# Mutating a minibinder against a nematode transcription elongation factor

The target is transcription elongation factor 1 homolog, from Rhabditida.

Target sequence: MGKRKSSARKAPTKVKAIMPMPKIFPCIYCQVEDSVECRLDLTKNIGVVNCRNCSEGFSMKIHYLNLEIDVYNAWVDHLEELNNDDNDGGGERKRSKKTRHDDDSD

Starting minibinder: PKLIDVIDYDRKLTKKEIERIIEEIAKEYGLDKIISYYVREYEKEENYYSINIFLKSKSKTLFINMRAYKYDGIYSSVRMRVFLNPNQ

The two are predicted to dock like this:
């Protein structure tokens, strides 16, 4: 019995943490599904993602509360930062705020 | 991958509205026939989610990272970062 004991008639439909630890992700570079493995090394406090198809990857410091998705999300953030550096030549920022409704401010 | 768009929505959005927005983005950037679609939603912090969406067509692949608060099935403060890769 250990979890979930009888509490509920409905423990609010929470998917309840059935977070199947996703350790494999799509590559944000080559976009092949299931090509990126994430490893969390809590003895070294390092999280690593690496694509088996194109070899792109990312690593960052982690702590015990981090999940694999945190490293993957940080990789996305890093990709955005790299793209921001590249736009210095144009001076044009990305078109943020492209509300397709009527707000247009560039 | 190239960051081609960053879109902020200040109003609350349902899942259906988000799906429609994603379809519109795909059309705008030339993905007219989606041959595969992959979505994963992960909670980063309490009620704050990161959603990774990959859409692939014959010629291009689109990666959309969406971050939003979600309460009661409704998304708010949605920000989408759109990355485009040529096919391959």

All structures here are predicted, and every change in binding is a computer model's judgement of those structures rather than a measurement.

Step 1. The mutation F63I alters the binder's fourth strand, where the phenylalanine rests against the target's I28 and V76. Predicted affinity falls sharply, and the model finds no reliable placement for the variant. Isoleucine is also hydrophobic, but it is shorter and branches close to the backbone, so it probably cannot fill the space that a flat ring occupies between the target's loop and helix. The starting design remains the parent, the best design so far and the one on which the next mutation is made.

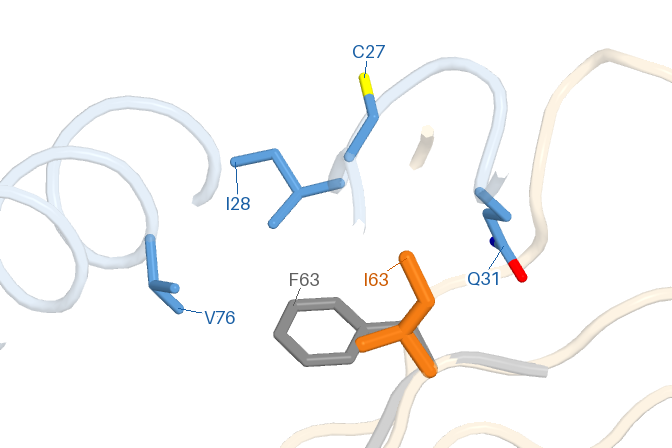
F63I laid onto the parent's pose near target C27, I28, Q31 and V76, with the old side chain gray, the new one orange and the target's residues blue. Dashes in these pictures mark polar contacts in a single prediction; a bond that most other predictions lack is treated as absent in the text.

Step 2. R67L lies further along the same strand. The arginine forms a salt bridge with target D77 and a hydrogen bond to the backbone of target N73. The mutation is expected to hurt, and it is dropped. The variant's pose is too uncertain to describe, but leucine can offer neither a charge nor a side-chain hydrogen bond, which plausibly leaves this polar stretch of helix without a partner.

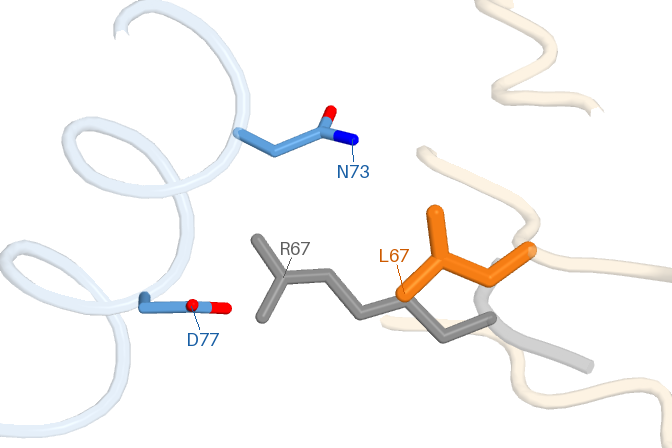
R67L beside target N73 and D77.

Step 3. Three binder aromatics change together in Y38R, F54Y and F63H. Y38, in the second strand, touches target P26 and E33; F54, in the third, touches target P26 and Q31; and F63 meets target I28 and V76. The variant comes out far behind in the prediction, with no dependable pose, and is set aside. Each replacement is more polar than the original, which may weaken the nonpolar cover over the target's P26 and I28. Step 1 makes position 63 a suspect, but the cost cannot be divided among the three.

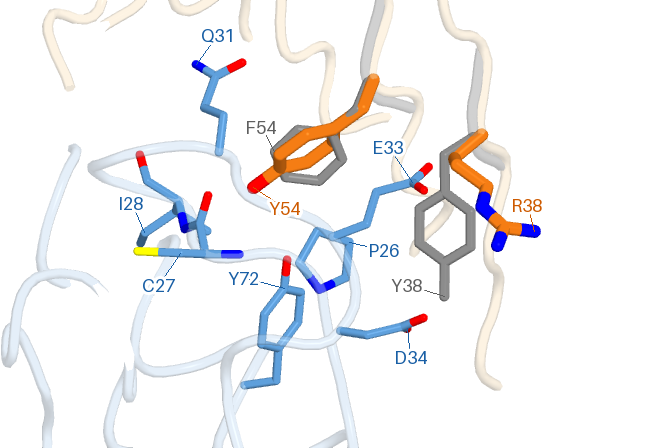
F54Y and Y38R laid onto the parent's pose, with target P26, I28, Q31, E33 and D34.

Step 4. F83W enlarges a ring in the binder's sixth strand that lies against V76, L79 and E80 of the target helix. The predicted effect is negative, and the phenylalanine stays. The model cannot place this variant with confidence, so any reason is tentative: the site may be fitted closely enough to a single ring that the broader indole does not settle into it.

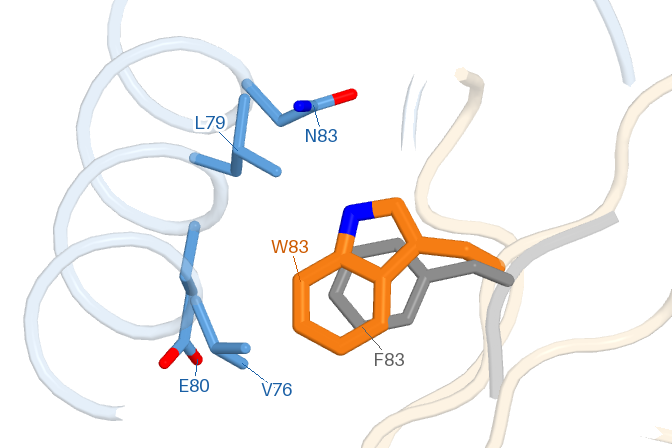
F83W with target V76, L79, E80 and N83.

Step 5. Y42D puts a small acid in the second strand, in place of a tyrosine that contacts target P22, F25 and I69. Predicted affinity is essentially unchanged, and the parent is retained. The aspartate reaches only I69. Elsewhere, binder N52 gains a hydrogen bond to target N73, while binder Y38 loses its contact with target E33. Either the new bond offsets the losses or the tyrosine contributes less than its hydrophobic neighbours would suggest.

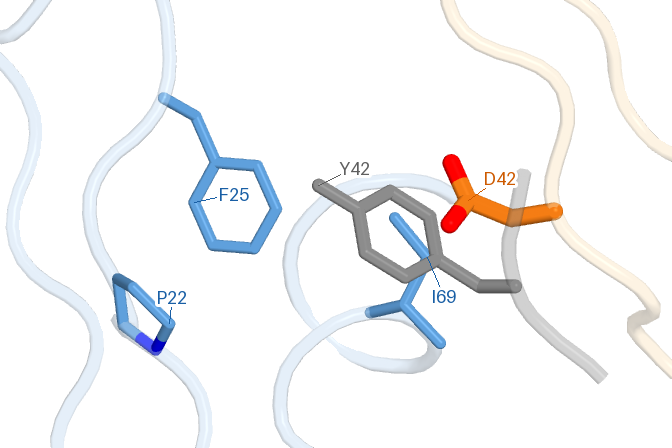
Y42D near target P22, F25 and I69.

Step 6. F83N replaces the binder ring that meets target V76, L79 and E80 with a small amide. The variant is expected to be a weaker binder and is not kept. It has no trustworthy pose, though asparagine would probably leave the valine and leucine poorly covered. Taken with step 4, this suggests that the site is selective for both size and nonpolar character.

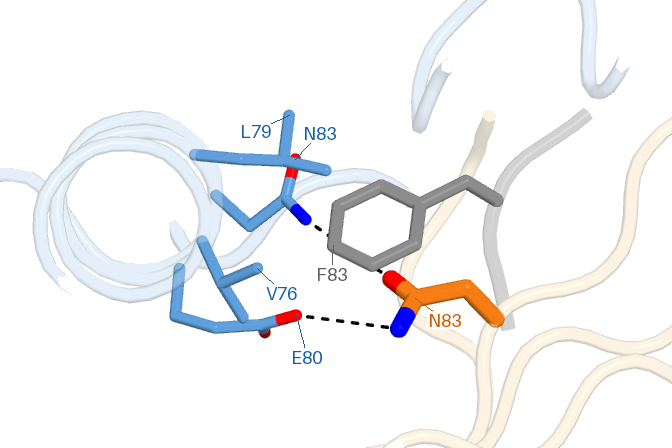
F83N with target V76, L79, E80 and N83.

Step 7. N85E changes a sixth-strand asparagine that hydrogen bonds to the backbone of target Y29. Predicted affinity falls, the docking becomes uncertain, and the parent stands. An amide can donate a hydrogen bond, whereas a charged glutamate can only accept one. Losing that donor, or bringing a longer, charged side chain up to the target's loop, could account for the result.

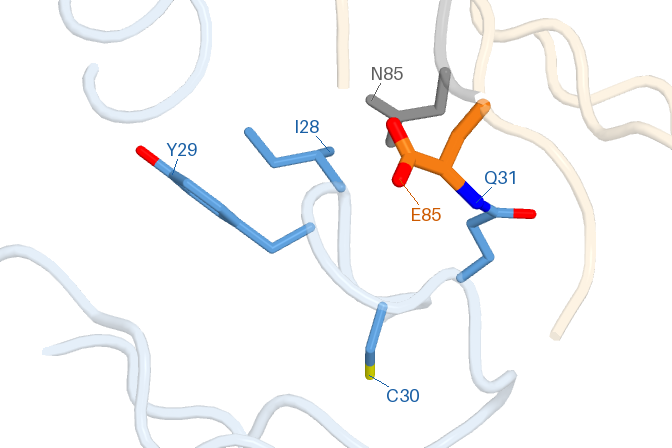
N85E beside the target loop of I28, Y29, C30 and Q31.

Step 8. I51N affects a third-strand residue that has no consistent contact with the target. This variant comes out ahead in the prediction and becomes the parent. The asparagine makes no lasting contact either, but the interface changes around it. Binder R40 and K44 form salt bridges with target D34 and D70, respectively, and binder P1 trades target L79 for I28. Binder F63 loses touch with target V76, and binder F83 with target E80. The effect appears indirect, perhaps a small adjustment in how the strands sit, and the contacts do not reveal why asparagine produces it.

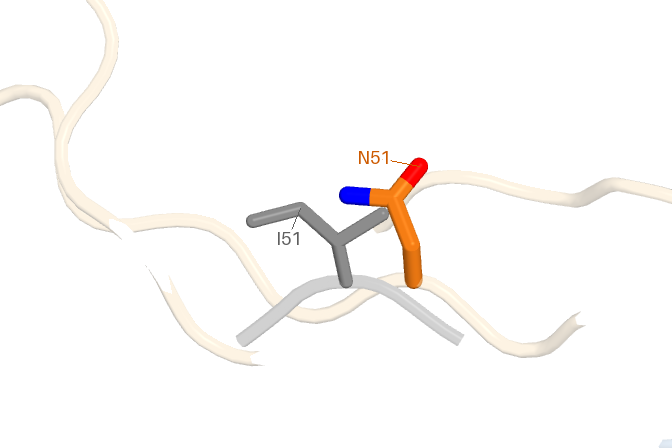
I51N, with no target residue close enough to be drawn.

Step 9. N65E introduces a charge in the fourth strand, where the asparagine hydrogen bonds to target N73 and touches target V76. The mutation is expected to hurt and is not carried forward. Glutamate preserves both interactions, and binder K44 even adds a hydrogen bond to N73, so the contacts do not explain the decline. One possibility is that a negative charge is unwelcome against a target helix that already carries D70, D77 and E80.

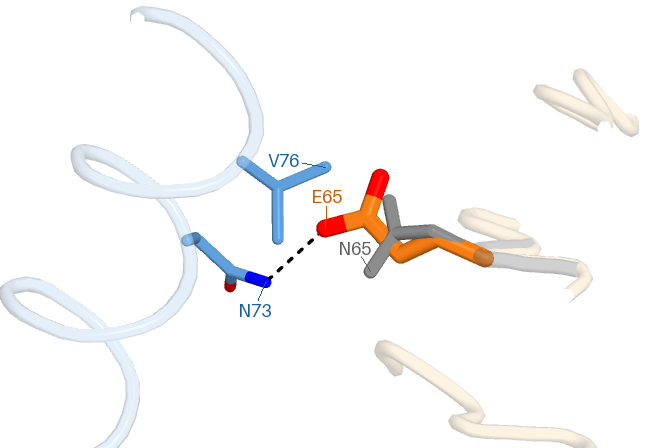
N65E with target N73 and V76, the old binder laid onto the new pose.

Step 10. R81K exchanges one basic residue for another in the sixth strand. The arginine forms salt bridges with target D77 and E80 and also lies against E80. Predicted affinity rises, and K81 joins N51 in the parent. Lysine has the same partners, so the contacts alone do not account for the gain. Its compact charged tip and flexible chain may fit between the acids more easily than arginine's broad guanidinium group.

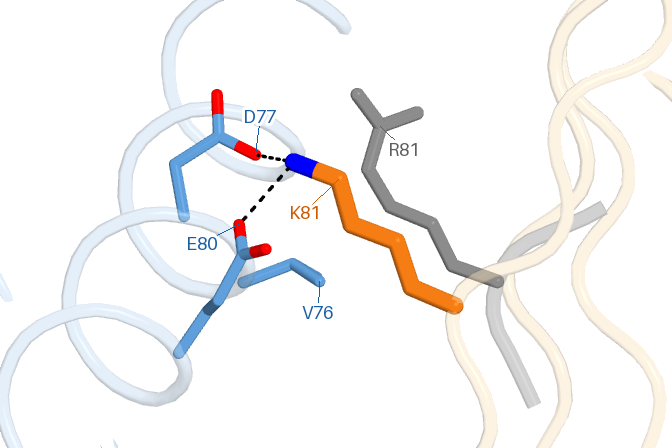
R81K near target V76, D77 and E80.

Step 11. V6Q lengthens a first-strand residue that only grazes target E80 and K94. The predicted effect is strongly negative, and the valine is kept. Glutamine does form a hydrogen bond to E80, but binder P1 loses its backbone hydrogen bond to target N83. The longer side chain may displace the binder's N-terminus, or the strand may miss valine's preference for extended structure. A new hydrogen bond is evidently no guarantee of a better prediction.

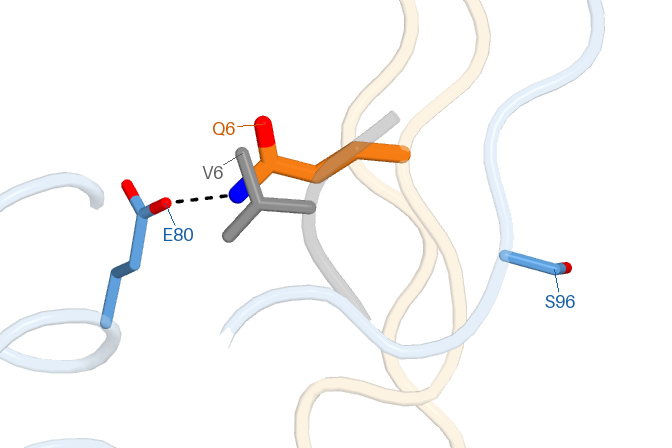
V6Q with target E80 and S96.

Step 12. F83R places a positive charge at the binder position that faces target V76, L79 and E80. Predicted affinity falls steeply, leaving no credible pose, and the parent is unchanged. Although E80 might seem a natural partner for arginine, the valine and leucine probably need a nonpolar surface more. Larger, smaller and charged replacements have now all trailed phenylalanine here.

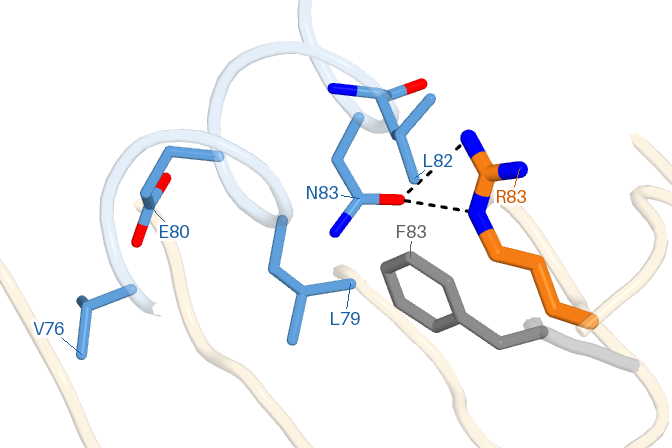
F83R with target V76, L79, E80, L82 and N83.

Step 13. P1L, N52Y and K56A are made together. The binder's N-terminal proline touches target I28 and Y29, and its backbone hydrogen bonds to target N83. In the third strand, N52 lies against target P26 and Y72, while K56 bonds to the backbone of target Q31 and pairs with target E33. The variant is expected to be a much weaker binder and is discarded. L1 keeps the proline's contacts and adds target L79. Y52 leaves P26, touches target Y72 and V76, and bonds to target N73, while A56 merely brushes Q31. The binder also shifts, gaining contacts through L62, F63 and N85, but its Y38 and R40 lose their polar links to target D34 and its L3 leaves target E80. Weaker pairing with the acidic E33 and D34 is a plausible cause, although no single mutation can be blamed.

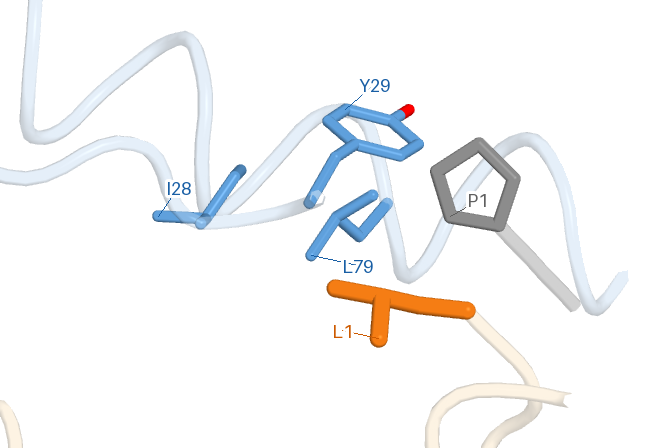
P1L beside target I28, Y29 and L79.

Step 14. I25L, K44S and F54M change three separate parts of the binder. I25, in the helix, has no regular target contact. K44, in the second strand, lies against target I69 and D70 and forms a salt bridge with the latter. F54 touches target P26, Q31 and E33. Predicted affinity rises substantially, and all three mutations pass into the parent. L25 still has no steady contact, S44 only skims target L67, I69 and D70, and M54 retains just Q31. The gains lie elsewhere: binder F83 now reaches target I28, and binder Q88 touches target C30 and makes a backbone hydrogen bond with Q31. Smaller or more flexible side chains may let the binder settle against this loop, but the credit belongs to the set as a whole.

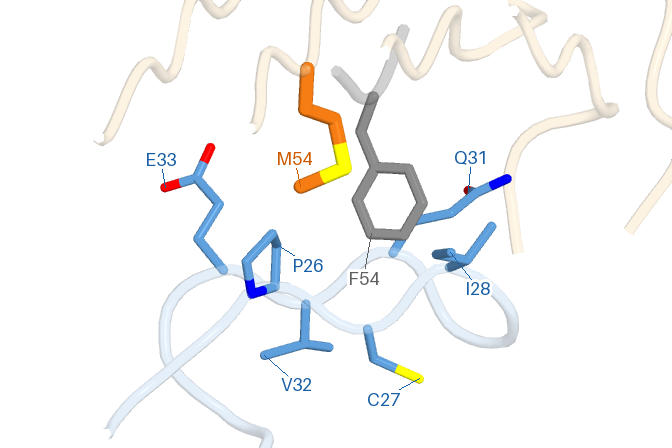
F54M by the target loop that includes P26, I28, Q31 and E33.

Step 15. D8G removes a first-strand side chain that contacts target T99. The variant comes out level in the prediction, so the parent keeps its aspartate. Glycine has only a glancing contact with target T99 and R100, while the neighbouring binder Y9 comes to rest on R100. The original contact seems to be either minor or easily replaced.

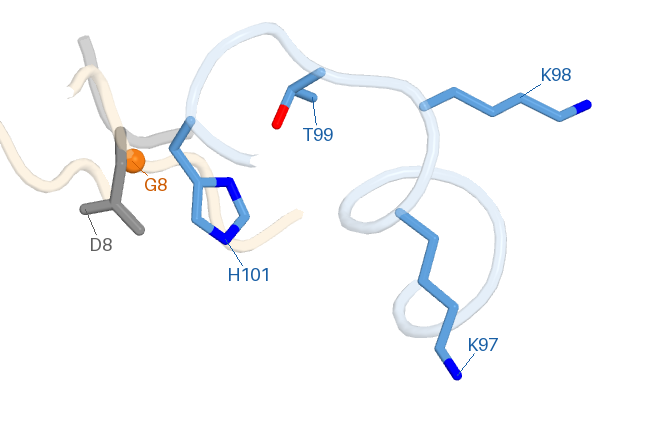
D8G near target K97, K98, T99 and H101.

Step 16. L3H, L13H and Y38H introduce three histidines into the binder. L3, in the N-terminal loop, touches target E80 and N83 and makes a backbone hydrogen bond with N83. L13, in another loop, has no stable target contact. Y38 lies against target P26, E33 and D34 and hydrogen bonds to D34. The combination is expected to hurt and is not adopted. Neither H3 nor H13 holds a contact, and H38 keeps E33 and the bond to D34 but loses P26. The pose moves, drawing binder E41 to target M19 and binder Y42 away from target I24 and F25, toward M21 and L67. Loss of the N-terminal hold and of cover over P26 may both contribute, though neither is tested alone.

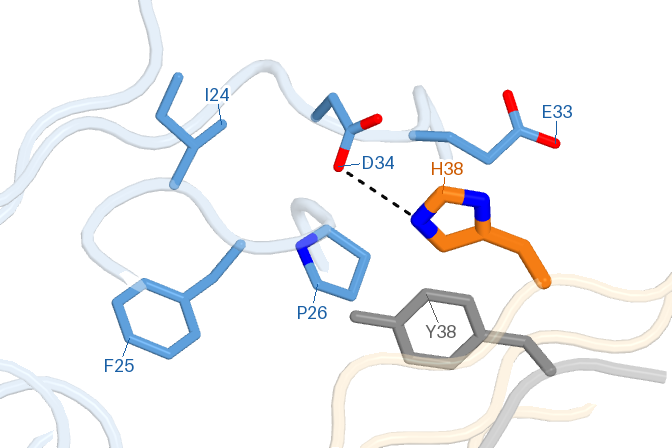
Y38H with target I24, F25, P26, E33 and D34.

Step 17. E41V changes a second-strand glutamate that makes no persistent contact with the target. The variant comes out behind in the prediction, and the glutamate remains. Valine makes no steady contact either, yet the binder shifts. Its S44 and Y48 gain hydrogen bonds to target D70, and Y48 also bonds to target N73, while binder N52 leaves target Y72 and binder Q88 releases target Q31. The new bonds apparently fail to repay those losses, and why valine moves the binder is unclear.

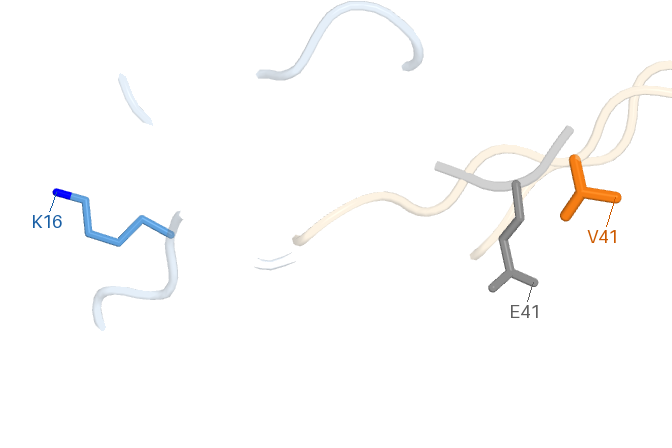
E41V with target K16.

The best design is the parent formed in step 14, carrying I25L, K44S, I51N, F54M and R81K. It is expected to be a much stronger binder than the starting design, and its interface is modelled with confidence.

Final sequence: PKLIDVIDYDRKLTKKEIERIIEELAKEYGLDKIISYYVREYESEENYYSNNIMLKSKSKTLFINMRAYKYDGIYSSVRMKVFLNPNQ

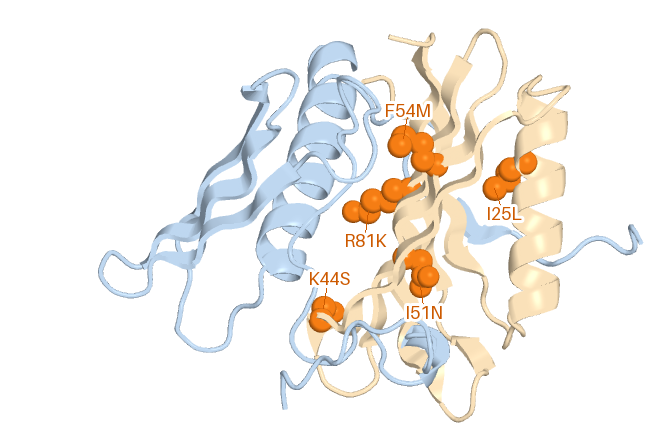
The whole final complex, with the target pale blue, the binder pale orange and the side chains that differ from the start as orange spheres.

The predictions favor a nonpolar centre built on binder F63 and F83, which in the final design cover target P26, I28, Y72, V76 and L79. Phenylalanine is preferred over every replacement tried at these positions. Along the acidic target helix, they favor positive charge, with binder R67 facing D77 and lysine at binder position 81 facing D77 and E80. Neutral amides fare better than glutamate at binder positions 65 and 85.

Around this centre, the better-predicted designs keep the binder's N-terminal P1 and L3 against target N83, with valine at binder position 6. The best also holds the target loop from C30 to D34 through binder Y38, R40, M54, K56 and Q88, although their individual worth is untested. Binder positions 8 and 42 appear more tolerant. Away from direct contact, the predictions favor N51 and E41 in the binder, and they support L25, S44 and M54 only as a group. They weigh against shrinking or charging the central rings, enlarging F83, adding acid opposite the target helix, and gaining a hydrogen bond at the price of the binder's hold on target N83 or Q31.